The starting design is a 75-residue minibinder that lays two helices against its target, the eukaryotic ubiquitin-related modifier 1 homolog.

Target sequence: MVQLQIEFSGGLELLFGGEKKHSVDVTVAGEDDQLSMAPLLVWMRDNMLKERPEMFLKGDTVRPGVLVLINDTDWELTGNLESTVEDGDRVTFISTLHGG

Starting design: NSEGETPEEREEEREEIIEELARVLARNIRLAYEVYEEIRRRFGDNGSPAARRYLAFILRRAGELLRMLLALMAQ

Predicted structure:
């Protein structure tokens, strides 16, 4: 199980019940206890999203214009969907486009 | 964008996002410089091909962040 702090801004919080900060425990399979962003996004879709999933995800990733940070580091620099997250990490999603 | 949000609250959030994006851009540029210095310090001017590709990727991403920032400021 990986404990994460998940944060939203730029209107994305409305898709998740209006709450900007979420403490979650994400179940991982096997002994590796390793979670990457791809399965995390699926878990968030299935367990956190309240409405309009197309406003958060496009295909298997976030919508264009959503900035994703892992502990304040742009996820593109750590591997995009392959970036790993660890227990205690803070993952931030920011919509930088008006209305999406 | 949410129901009940005032124009002032929307503008304040926009300004916060602009500032956060600018900080992310600044960190990416700082990282590019640190990677460049590490390449130069450890390997002379050339560095490894993988390290040079990583530097180029960081700089390309910084360009993308800059375009996002400029688009947001133009709203």
């Amino acid at each position: 199980m990986v404990q994460l702090q998940i944060e939203f801004s730029g209107g994305l919080e409305l898709l998740f019940g209006g709450e900007k900060k979420h403490s979650v425990d994400v179940t991982v399979a096997g002994e590796d206890d390793q979670l990457s962003m791809a399965p995390l996004l699926v878990w968030m879709r299935d367990n956190m999203l309240k409405e309009r999933p197309e406003m958060f995800l496009k295909g298997d990733t976030v919508r264009p214009g959503v900035l994703v940070l892992i502990n304040d580091t742009d996820w593109e620099l750590t591997g995009n969907l392959e970036s790993t997250v660890e227990d205690g990490d803070r993952v931030t999603f920011i919509s930088t486009l008006h209305g999406g | 964008n949410s129901e009940g949000e005032t124009p002032e609250e929307r503008e304040e959030e926009r300004e916060e996002i602009i500032e956060e994006l600018a900080r992310v851009l600044a960190r990416n540029i700082r990282l590019a410089y640190e990677v460049y210095e590490e390449i130069r310090r450890r390997f002379g001017d050339n560095g490894s091909p993988a390290a040079r590709r990583y530097l180029a990727f960081i700089l390309r991403r910084a360009g993308e962040l800059l375009r996002m920032l400029l688009a947001l400021m133009a709203q």

Along the binder's first helix, E13 forms a salt bridge with target K20, I17 and E20 rest on target I94, and V24 meets target L69 and D74. Further on, R27 hydrogen-bonds to the backbone of target D72, while N28 and L31 cover target L77. From the second helix, F57 and R61 lie against target E76, and R61 pairs with target D74. All structures and binding effects here are model predictions, and experiments might show otherwise.

Each round is compared with the incumbent, the best design so far.

## Round 1: R27K and N28L

Together, R27K and N28L in the first helix are predicted to be strongly deleterious. The variant has no reliable placement on the target. Lysine keeps the positive charge near target D72, while leucine removes a polar group beside target L77, perhaps a poor trade so near the acidic target D74. The starting design remains the incumbent.

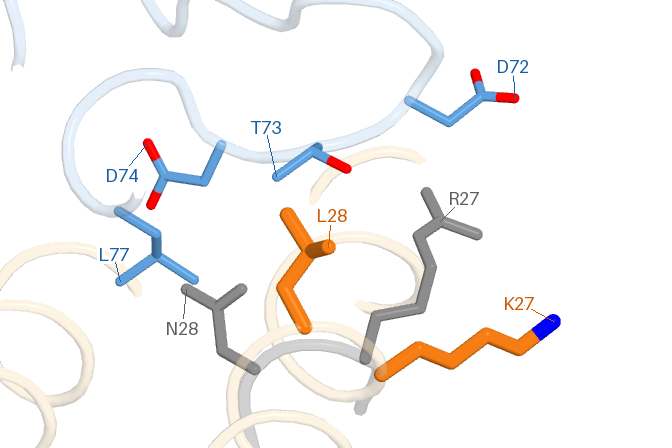
R27K and N28L on the earlier pose, with old side chains gray, new ones orange, and target D72, D74 and L77 blue. Dashes in these pictures mark polar contacts in a single prediction; the text follows the consensus of the predictions, so the two can differ.

## Round 2: N28F and R61M

The pair N28F and R61M is also predicted to be strongly deleterious. No dependable pose emerges. Methionine cannot reproduce the salt bridge from R61 to target D74, and phenylalanine offers that carboxylate no hydrogen bond. Leaving it without a partner may explain the loss, although the two effects are not separated.

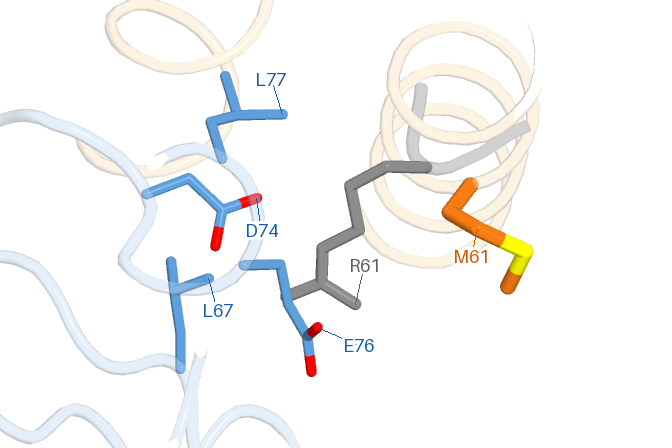
R61M overlaid on the earlier pose, near target D74, E76 and L77.

## Round 3: V24L and L65F

A large deleterious effect is predicted for V24L with L65F. In the incumbent, V24 fits against target L69 and D74, and L65 on the second helix grazes target L67 and D74. Both replacements are bigger, so crowding is a plausible reason that the variant finds no convincing fit.

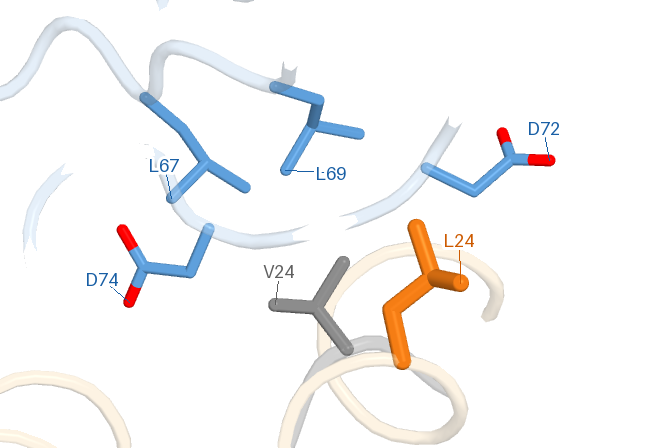
V24L on the earlier pose, among target L67, L69, D72 and D74.

## Round 4: E13N and N28K

Combining E13N with N28K is predicted to be highly deleterious. Asparagine removes a like-charge pairing between binder E13 and target E13, but also forfeits the salt bridge to target K20. Lysine puts a charge at a position facing the nonpolar target L77. Either could be costly, and the pose is too uncertain to say which.

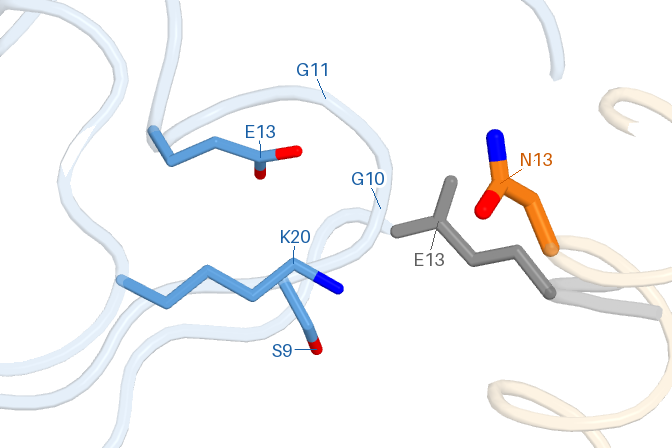
E13N on the earlier pose, beside target G10, E13 and K20.

## Round 5: R27K and N28Y

Together, R27K and N28Y are predicted to be beneficial, and the variant becomes the incumbent. K27 keeps the hydrogen bond to the backbone of target D72. Y28 spreads across target D74 and L77 and hydrogen-bonds to D74, while binder M68 gains contact with target T96.

This variant differs from that of round 1 only at position 28, so tyrosine is clearly favored over leucine there. Its advantage probably lies in offering both a ring for the nonpolar surface and a hydroxyl for the carboxylate.

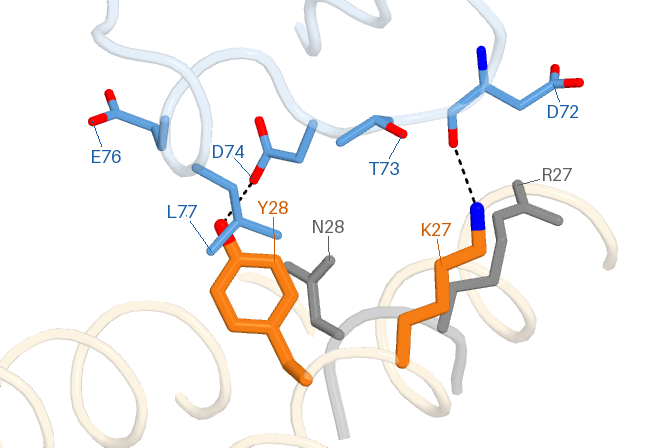
N28Y and R27K, with target D72, D74 and L77.

## Round 6: K27T and Y28N

The prediction for K27T with the reversion Y28N is deleterious. Threonine, apparently too short, loses the hydrogen bond to the target D72 backbone. Asparagine still touches target L77 but gives up both packing and hydrogen bonding with target D74. K27 and Y28 stay.

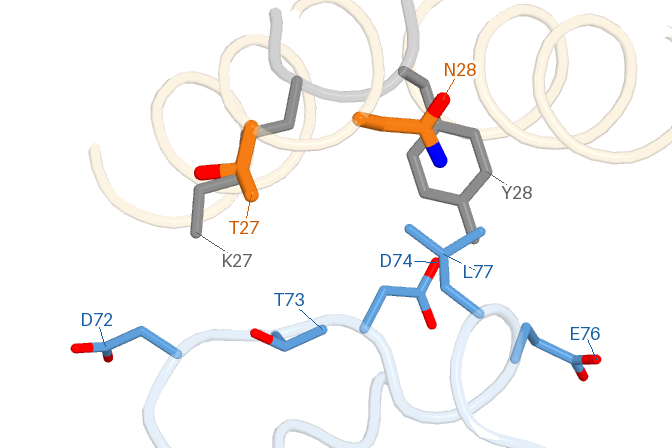
Y28N and K27T, facing target D72, D74 and L77.

## Round 7: N1E and F57K

Introducing N1E and F57K is predicted to be deleterious. At the binder's N terminus, only a faint contact with target G18 disappears. K57 merely brushes target E76, where the phenylalanine lay snugly, and forms no salt bridge despite its complementary charge. Binder V24 also trades target L69 for D74. Lost packing seems the likeliest cost.

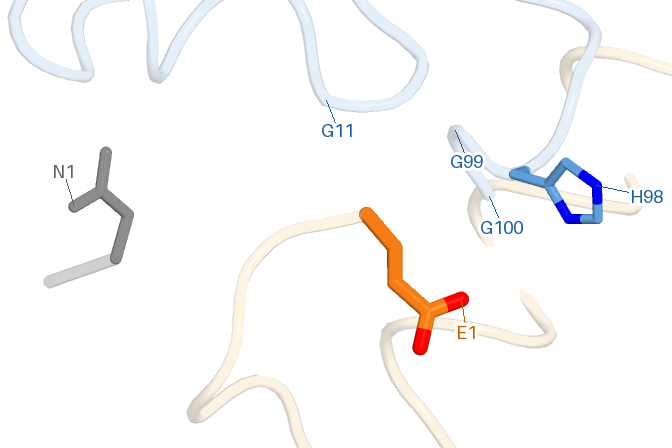
N1E, with the old binder overlaid on the new pose, near target G11, H98, G99 and G100.

## Round 8: I17M and L21F

In the first helix, I17M and L21F are predicted to be severely deleterious as a pair. The incumbent's I17 sits on target I94, and L21 lightly touches target L67, both strand residues. The variant cannot be placed with confidence, which suggests that this surface has little room for a longer chain, an added ring, or both.

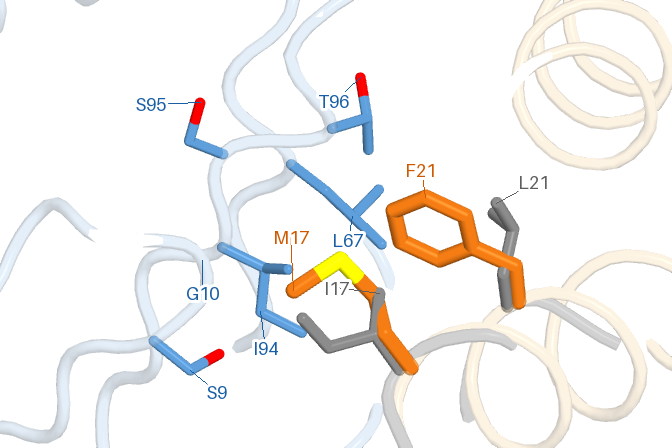
I17M and L21F on the earlier pose, over target L67, I94 and T96.

## Round 9: E20R and Y54K

E20R combined with Y54K is predicted to be deleterious. In the incumbent, E20 leans on target L69, close to the like-charged target D72. R20 exchanges this for salt bridges with target E7 and D72, seemingly a good trade. Neither residue at binder position 54 holds a steady target contact, so the contacts do not readily explain the loss.

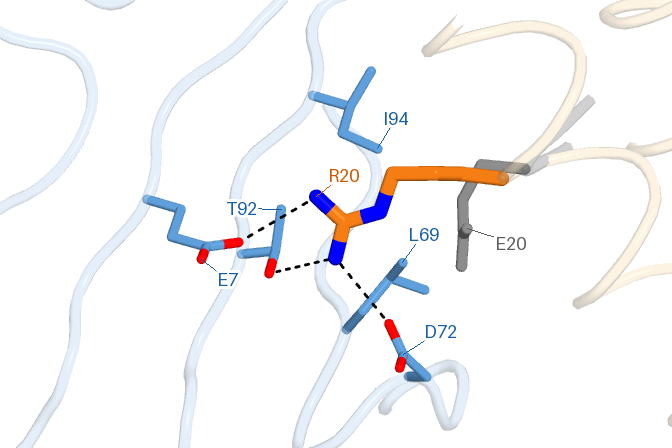
E20R, with target E7, L69, D72 and I94.

## Round 10: F57E and Q75T

A deleterious effect is predicted for F57E and Q75T. Position 57 loses its hold on target E76, as might be expected when one carboxylate faces another. At the binder's C terminus, threonine drops glancing contacts with target T96 and H98. As in round 7, removing the ring is the likelier cause, though it is not tested alone.

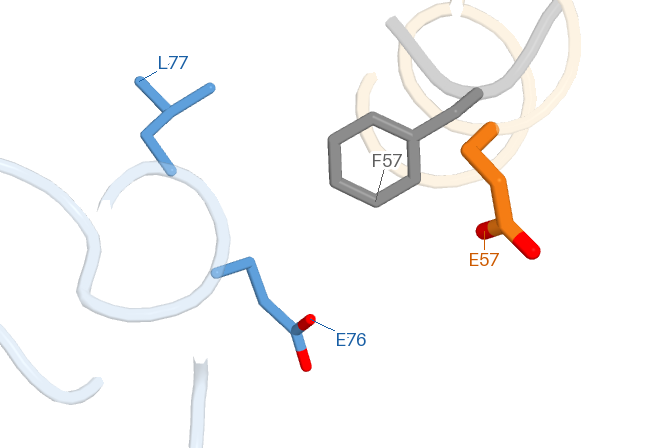
F57E, beside target E76 and L77.

## Round 11: E5M and K27Y

The combination of E5M and K27Y is predicted to be beneficial, and both are carried forward. In the binder's opening loop, M5 keeps only a light touch on target K20 in place of a salt bridge. Y27 leaves the backbone of target D72 to lie on target L77, and binder R23 takes over the hydrogen bond. Fuller cover of L77 may outweigh the lost salt bridge and the separation of binder V24 from target L69.

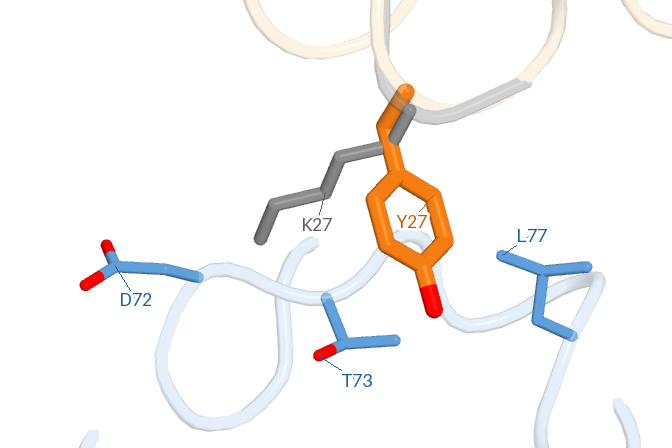
K27Y, with target D72, T73 and L77.

## Round 12: M5E and Y28V

Pairing the reversion M5E with Y28V is predicted to be strongly deleterious. No trustworthy pose remains. Glutamate at position 5 is tolerated in earlier incumbents, so suspicion falls on valine, which lacks both the reach of Y28 across target D74 and L77 and its hydroxyl.

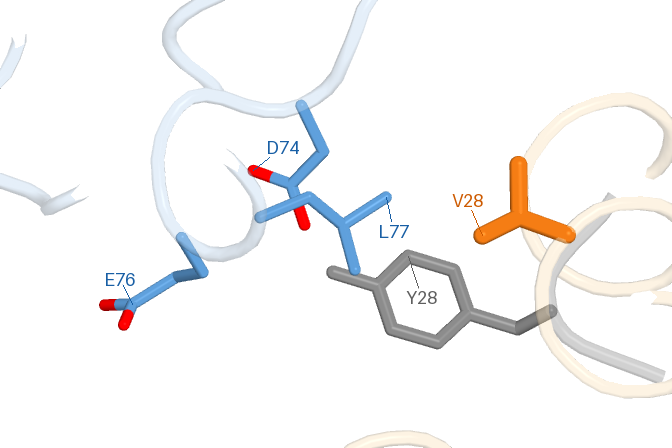
Y28V on the earlier pose, near target D74, E76 and L77.

## Round 13: E13Y and L72T

For E13Y with L72T, the predicted effect is deleterious and large. Y13 gives up the salt bridge to target K20, settles against target G10, G11 and E13, and hydrogen-bonds to the last. T72 skims target L97 instead of T96.

The whole binder shifts. Its E16 now pairs with target K20, but I17 moves from target I94 to G10 and E20 leaves target L69. The new contacts apparently cannot repay the packing lost on the target's strands.

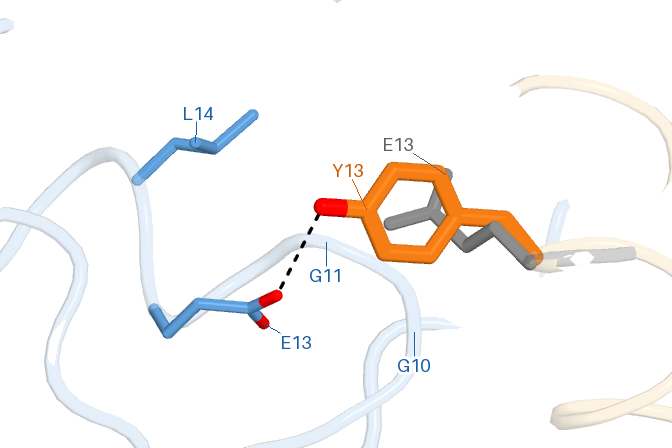
E13Y, with the old binder overlaid on the new pose, beside target G10, G11, E13 and L14.

## Round 14: I58L and L72V

In the second helix, I58L and L72V are together predicted to be beneficial, giving a new incumbent. L58 just reaches target L77, where isoleucine had no steady contact. V72 turns a marginal touch on target T96 into close packing. Both remain aliphatic, so the gain probably reflects better shape, with neither substitution isolated.

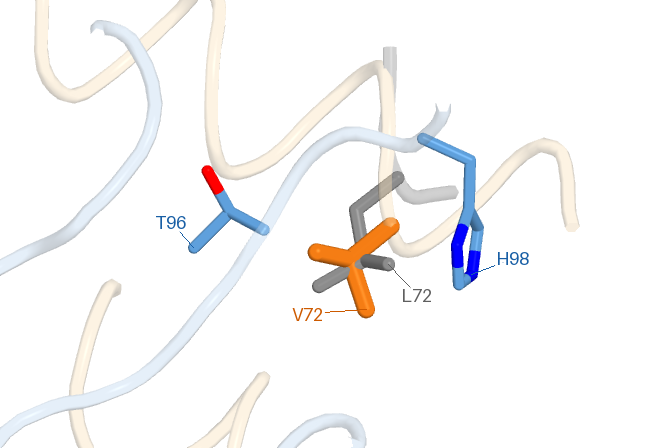
L72V, next to target T96 and H98.

## Round 15: N1T and I17S

N1T together with I17S is predicted to be highly deleterious. The variant has no well-defined pose. N1 only grazes target G18, whereas I17 supplies hydrophobic contact with target I94 that a small, polar serine can hardly replace. Position 17 is thus the probable source of the loss.

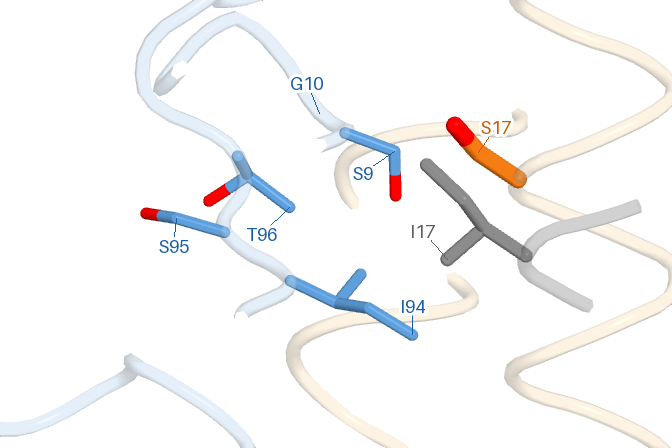
I17S, with target S9, G10, I94 and T96.

## Round 16: Y54S and L65Q

The second-helix substitutions Y54S and L65Q are jointly predicted to be severely deleterious. Y54 makes only slight contact with target L77, as does L65 with target L67 and D74, yet the pose becomes unreliable. Such light contacts do not explain so large an effect. These residues may instead support the binder's fold or shield the interface from water.

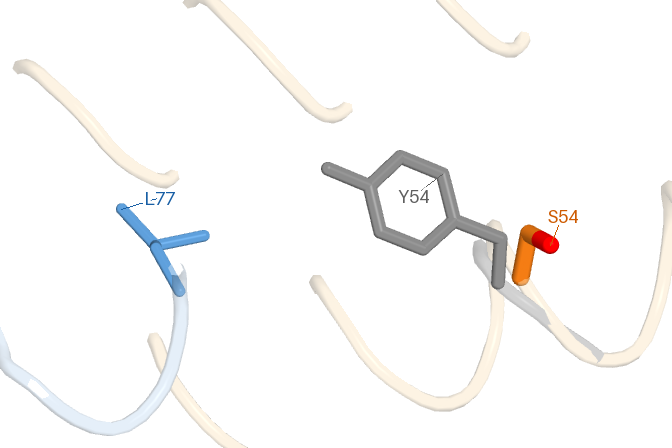
Y54S on the earlier pose, near target L77.

## Round 17: S2E and L21I

S2E with L21I is predicted to be neutral, and the incumbent stands. In the opening loop, E2 loses the hydrogen bond and packing that serine makes with target E13. I21 trades firm contact with target T96 for light touches on target L67 and T96. The lost contacts may contribute little, or be offset in ways that are not apparent.

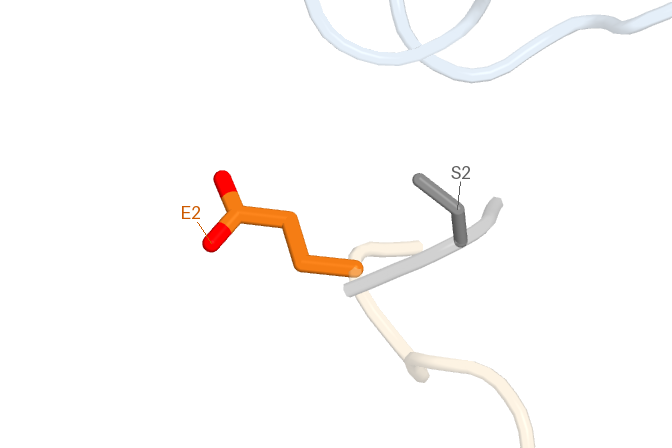
S2E, with the old binder overlaid on the new pose and no target residue near enough to draw.

## What the predictions favor

The best design overall is that of round 14, which carries E5M, R27Y, N28Y, I58L and L72V relative to the start. It is predicted to be far better than the starting design, and its interface is modelled with confidence.

Final design: NSEGMTPEEREEEREEIIEELARVLAYYIRLAYEVYEEIRRRFGDNGSPAARRYLAFLLRRAGELLRMLLAVMAQ

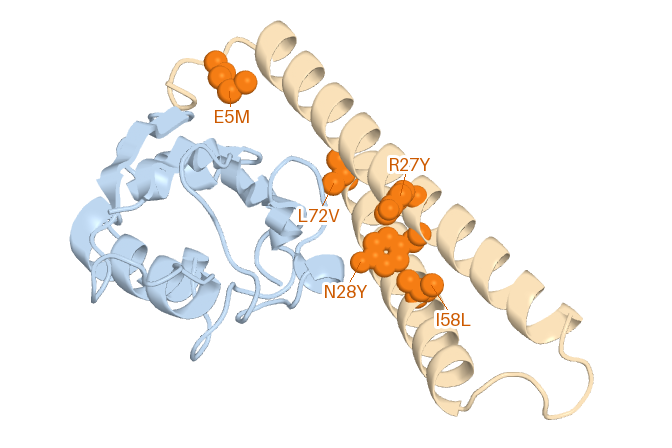
The final complex, with the target pale blue, the binder pale orange, and side chains that differ from the start as orange spheres.

The predictions favor a binder that covers target L77 while satisfying the acidic residues around it. Tyrosine at binder position 28 does both, joining Y27 and L31 on L77 and hydrogen-bonding to target D74. Arginines at 61 and 23 serve target D74 and the D72 backbone, respectively, and the ring of F57 lies against target E76. Further along, aliphatic side chains are favored: I17 on target I94, and L21, M68 and V72 around target T96. Binder E13 adds a salt bridge to target K20.

Because the substitutions come in pairs, most cautions are inferences. The predictions argue against aliphatic residues at 28, a charge at 57, a small polar residue at 17, and removing the charge at 13 or 61. They also discourage added bulk at 21 or 24, replacing L65 with an aromatic or polar residue, and gaining polar contacts at the expense of packing on the target's strands.